Client: My target is the protein ApaG from Alphaproteobacteria: MKAFFPHAETTRGITVRVSVSFLPEQSEPARGRWFWAYHIRIENEGDMAVQLMTRHWRITDGRGAQHEVEGEGVVGEQPLIVPGGAFDYVSGCPLTTPTGYMKGSYHMIGEDGSTFDVAIPRFPLTAPAVAN

My starting design is a 73-residue minibinder: SKFNRDFLKSLKKLLKEEGVEPDKAAKVIKAFLDYAKSGGKAEYLFEFVKVAAKELDDKQYEAFVYLIAEFFL

Where does it sit?

Consultant: Binder helix 3 lies against target strand residues F35, A37, V90 and S91 and the loop around Q26. Helix 4 and the binder's tail run from target R33 past P94 to Y38, R55 and I59. All structures and effects on binding here are computed, not measured.

Client: Round 1 tries F3L+L56A, in helix 1 and the loop before helix 4. What happens?

Consultant: It ranks worse than the start, which remains the baseline. Binder F3 rests on target V75 and G76, whereas leucine trades V75 for E72. Binder position 56 keeps its backbone hydrogen bond to target R33. Both side chains shrink, and either could be responsible.

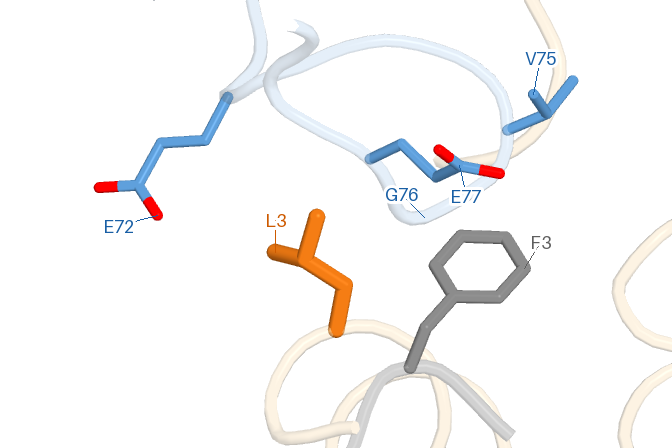
F3L near target E72, V75 and G76, with the old side chain gray, the new one orange and target residues blue. Dashes in these pictures mark polar contacts in a single prediction; the text goes by what most predictions agree on, which may be fewer bonds.

Client: Round 2 is F46N+F72R, in helices 3 and 4?

Consultant: That scores far below the baseline and is dropped. Binder F46 covers target L23, Q26, A37 and V90, while F72 makes a backbone hydrogen bond to target S91. The variant has no reliable placement, so I can only infer that swapping these rings for polar groups costs hydrophobic packing.

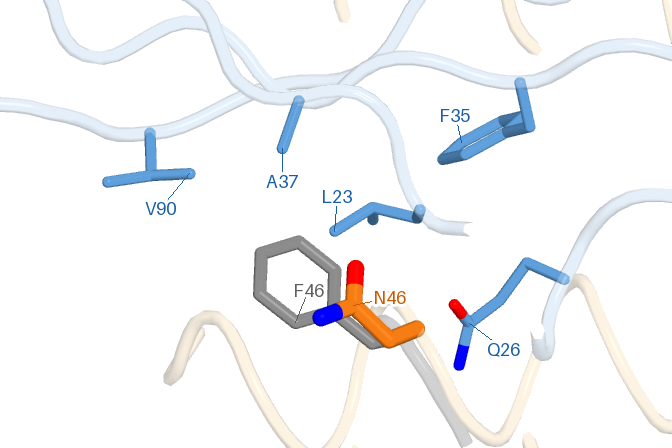
F46N with target L23, Q26, F35, A37 and V90.

Client: What about L45Y+Y66F, in the same two helices, for round 3?

Consultant: The pair is predicted to stabilize the complex and becomes the baseline. Binder L45 touches target S91; tyrosine also reaches F35 and G92 and hydrogen-bonds to the G92 backbone. Binder 66 stays against target H67 without its hydroxyl. The new contacts suggest Y45 contributes more, though neither change is tested alone here.

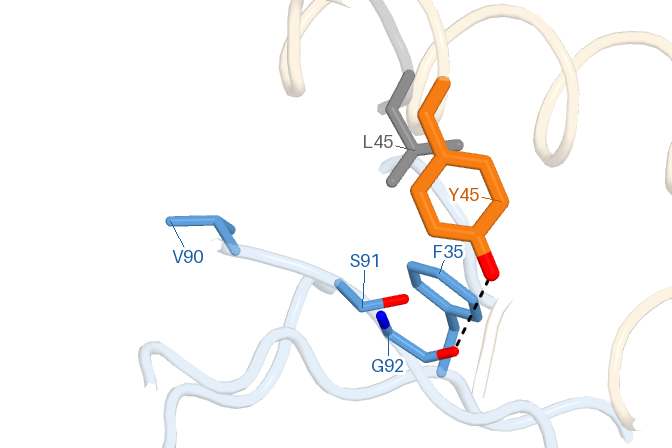
L45Y with target F35, S91 and G92.

Client: Round 4 takes F46N by itself. How does it fare?

Consultant: It ranks far worse, so F46 stays. Asparagine still touches target Q26 and F35 but gives up L23, A37 and V90, and binder A42 loses V90 too. A small amide is probably a poor cover for this largely hydrophobic patch.

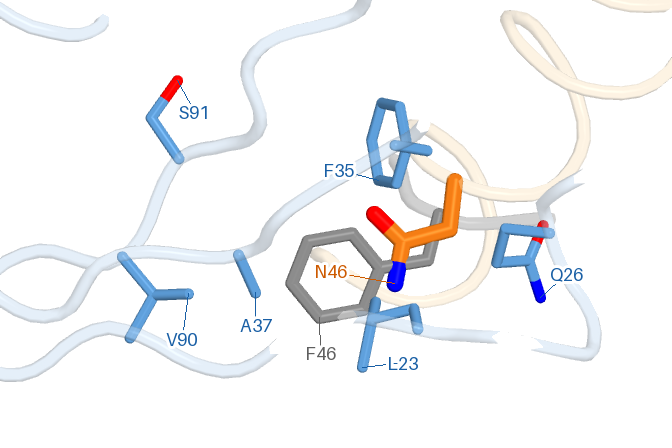
F46N among target L23, Q26, F35, A37 and V90.

Client: And round 5, Y61E+L73V, in helix 4 and at the C-terminus?

Consultant: It is predicted to destabilize the complex greatly and is discarded. Binder Y61 lies against target R33, and binder L73 nestles among target Y38, I59 and C93. No dependable pose emerges for the variant. Losing the ring or shortening the terminal side chain might each hurt, but I cannot separate them.

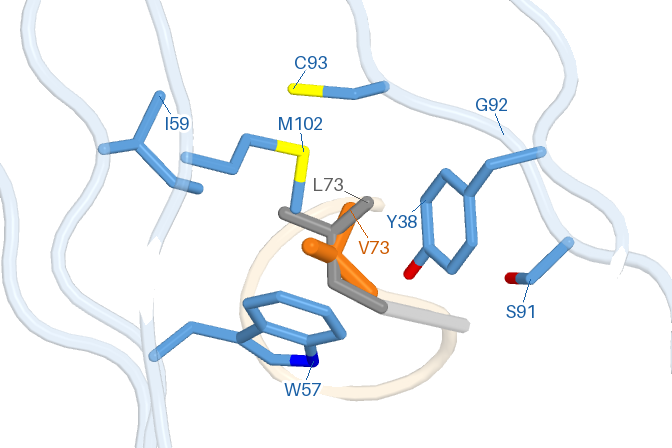
L73V with target Y38, I59 and C93.

Client: Round 6 puts Y61F+E70D in helix 4. What follows?

Consultant: It scores above the baseline, and both changes carry forward. Binder F61 keeps the contact with target R33 and adds T96. Binder D70 retains the backbone hydrogen bond to target R55 and gains a hydrogen bond to H67, perhaps because the shorter acid positions its carboxylate better. Either conservative swap could supply the gain.

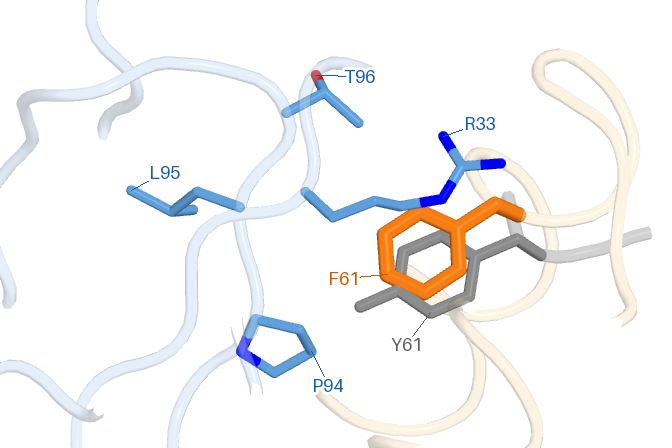
Y61F with target R33, P94 and T96.

Client: How does round 7 go, with D58E+F71Y in that helix?

Consultant: It ranks worse, and neither is kept. Binder D58 forms a salt bridge with target R33, which glutamate hardly reaches despite having the same charge. Binder F71 only grazes target R55, and tyrosine grazes R55 and V75. The lost bridge is a plausible cause, though not an isolated one.

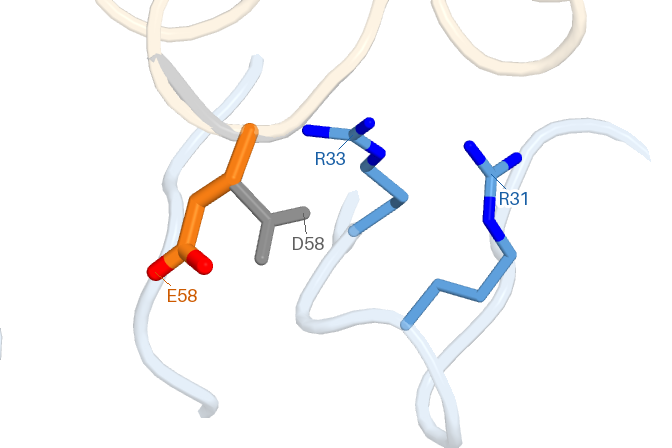
D58E with target R31 and R33.

Client: Round 8 changes two loop positions, L56V+L73F. Any effect?

Consultant: It scores about level with the baseline, which stands. Binder V56 keeps a backbone hydrogen bond to target R31 but loses the one to R33. Binder F73 packs against target I59 and C93 as leucine does, exchanging packing on Y38 and M102 for P94. Gains and losses may simply cancel.

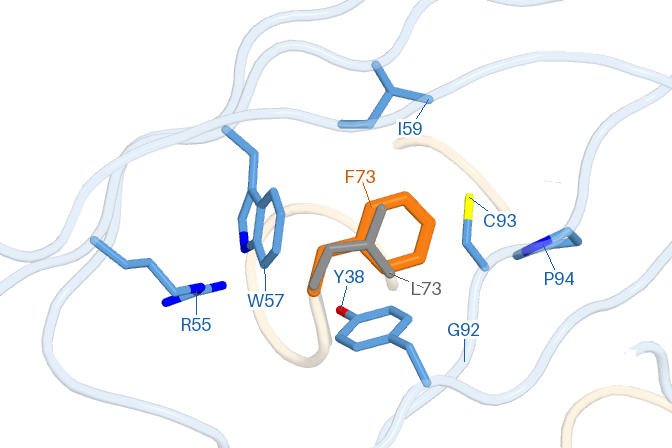
L73F with target Y38, I59, C93 and P94.

Client: What does L73N do in round 9?

Consultant: It ranks far better and becomes the baseline. Asparagine preserves leucine's packing against target Y38, I59, C93 and M102, along with the backbone hydrogen bonds to R55 and W57. It adds hydrogen bonds to Y38 and the G92 backbone. The pocket looks hydrophobic, but it apparently rewards an amide that can satisfy its polar groups.

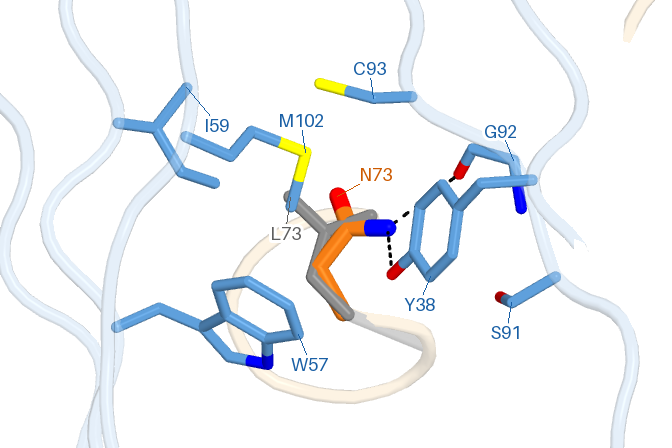
L73N with target Y38, I59, G92, C93 and M102.

Client: Round 10 combines D58W+N73M. What is predicted?

Consultant: A large destabilization of the complex, so the baseline holds. Tryptophan cannot reproduce the salt bridge from binder D58 to target R33, and methionine lacks the amide that engages target Y38 and G92. Those explanations are inferences, because the variant cannot be placed with confidence.

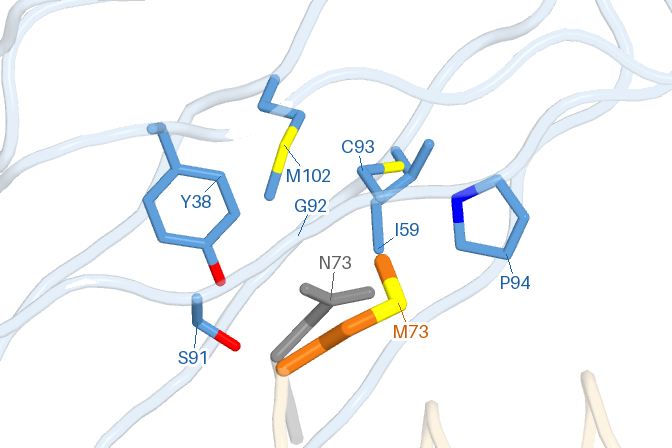
N73M with target Y38, I59, G92 and C93.

Client: And Y45L+N73L, restoring two starting residues in round 11?

Consultant: That scores far below the baseline and is set aside. Binder L45 retains only target S91, losing F35 and G92. Binder L73 still occupies its pocket but lacks the hydrogen bonds to target Y38, W57 and G92. Both links to the G92 backbone vanish together. Round 9 shows that position 73 matters alone, while the share of position 45 remains uncertain.

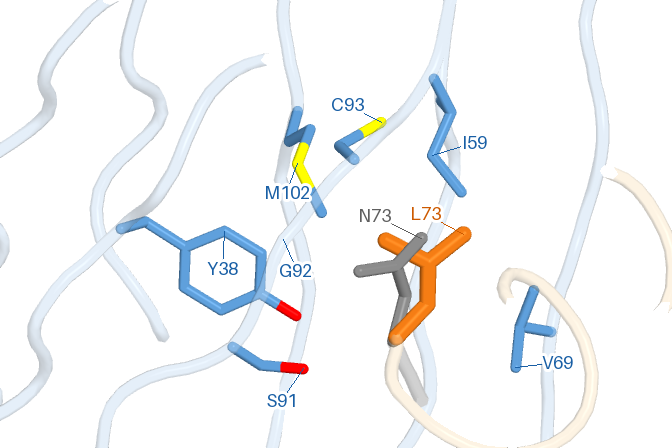
N73L with target Y38, I59, V69, G92 and C93.

Client: Round 12 is F71Q, near the end of helix 4. How does it rank?

Consultant: Far worse, so F71 remains. Both residues make a backbone hydrogen bond to target R55, so their own contacts do not explain it. Elsewhere, binder F3 leaves target V75 and G76, and binder D70 loses its backbone bond to R55. The ring may help hold the binder in shape.

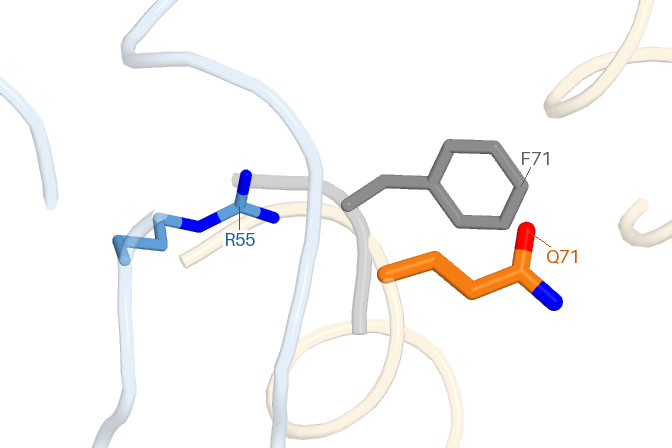
F71Q beside target R55.

Client: What comes of F46N+D70G in round 13?

Consultant: It is predicted to destabilize the complex severely and is not adopted. The changes remove the ring covering the target patch around A37 and the carboxylate bonded to target H67, and no trustworthy pose results. F46N is already costly alone in round 4, so this says little about glycine.

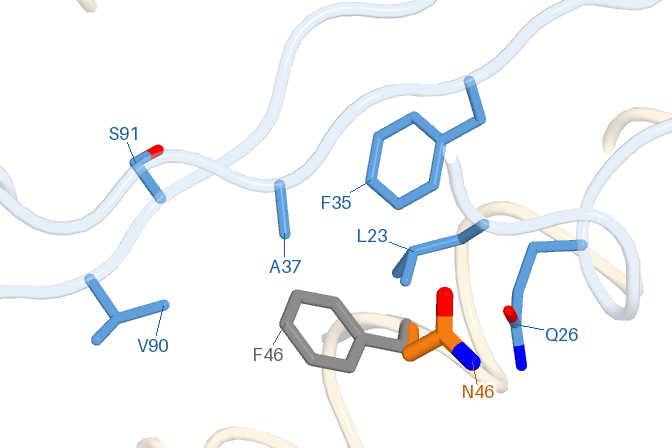
F46N, with the variant laid onto the earlier design's pose, near target L23, F35, A37 and V90.

Client: Round 14 brings V28I+F66G, in helices 2 and 4. The result?

Consultant: It ranks about the same, leaving the baseline in place. Binder 28 has no consistent target contact either way. Glycine at 66 nearly abandons target H67, but binder A69 now packs there, possibly compensating. The ring at 66 seems dispensable in this setting.

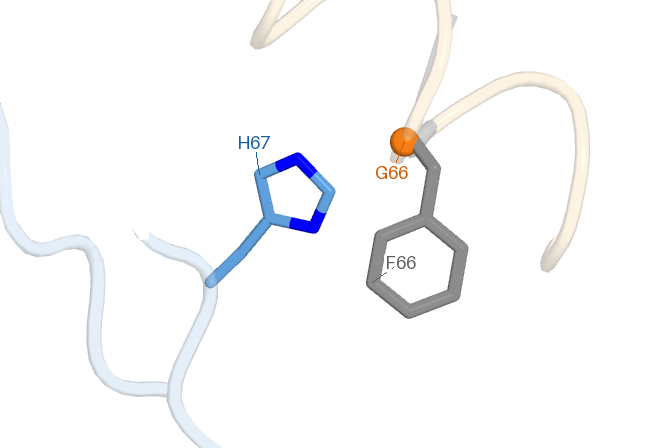
F66G beside target H67.

Client: What about round 15, A69D+F72W in helix 4?

Consultant: It scores far below the baseline and is dropped. Binder A69 only brushes target R55, I59, H67 and V69, while aspartate hydrogen-bonds to H67. Binder W72 keeps phenylalanine's contacts with target V75 and S91. However, binder Y45 loses packing on target G92, and binder A53 loses contacts with target R31 and R33. Added charge or bulk may shift the binder enough to outweigh the new bond.

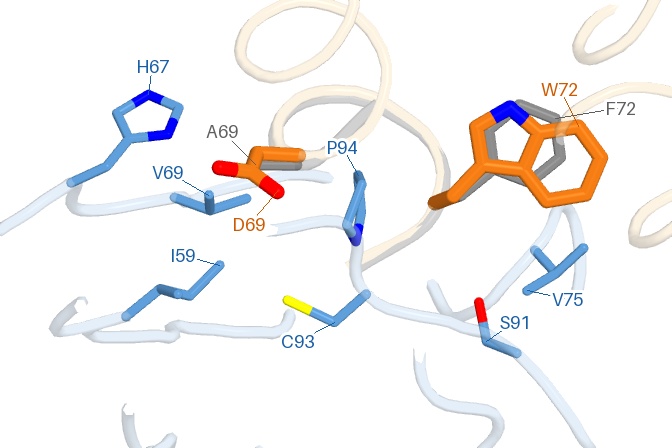
A69D+F72W with target I59, H67, V69, V75 and S91.

Client: And round 16, F66I+I68Y in the same helix?

Consultant: It ranks far worse, and the baseline is unchanged. Isoleucine at binder 66 loses most contact with target H67. Binder I68 rests on target P94; tyrosine keeps that, packs on G92 and hydrogen-bonds to its backbone. Meanwhile binder Y45 loses packing on target F35 and G92. Since position 66 tolerates glycine in round 14, I suspect the two tyrosines compete for space.

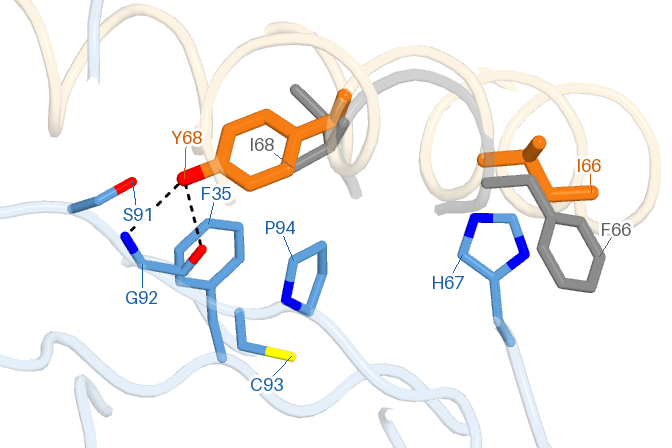
F66I+I68Y with target F35, H67, G92 and P94.

Client: Which design is best overall?

Consultant: The round 9 design, carrying L45Y+Y61F+Y66F+E70D+L73N. It ranks far better than the start, with a confidently predicted interface: SKFNRDFLKSLKKLLKEEGVEPDKAAKVIKAFLDYAKSGGKAEYYFEFVKVAAKELDDKQFEAFVFLIADFFN

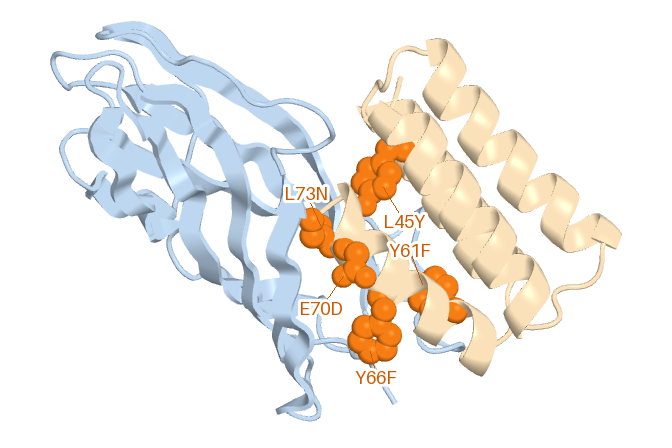
The whole final complex, with the target pale blue, the binder pale orange and side chains that differ from the start as orange spheres.

Client: So what does this target want from a binder?

Consultant: The predictions most clearly favor three binder residues tested singly: aromatic F46 over target L23, F35, A37 and V90; the N73 amide, bonding to target Y38 and G92; and F71, whose ring may act indirectly. Paired changes also support binder Y45 reaching target G92, F61 against target R33 and T96, and short acids at binder 58 and 70, facing target R33 and H67 respectively.

They disfavor trading the rings at binder 46 or 71 for amides, or returning 73 to a hydrophobic residue. More tentatively, they argue against extra bulk or charge around binder 68, 69 and 72, where new hydrogen bonds come with lost packing elsewhere.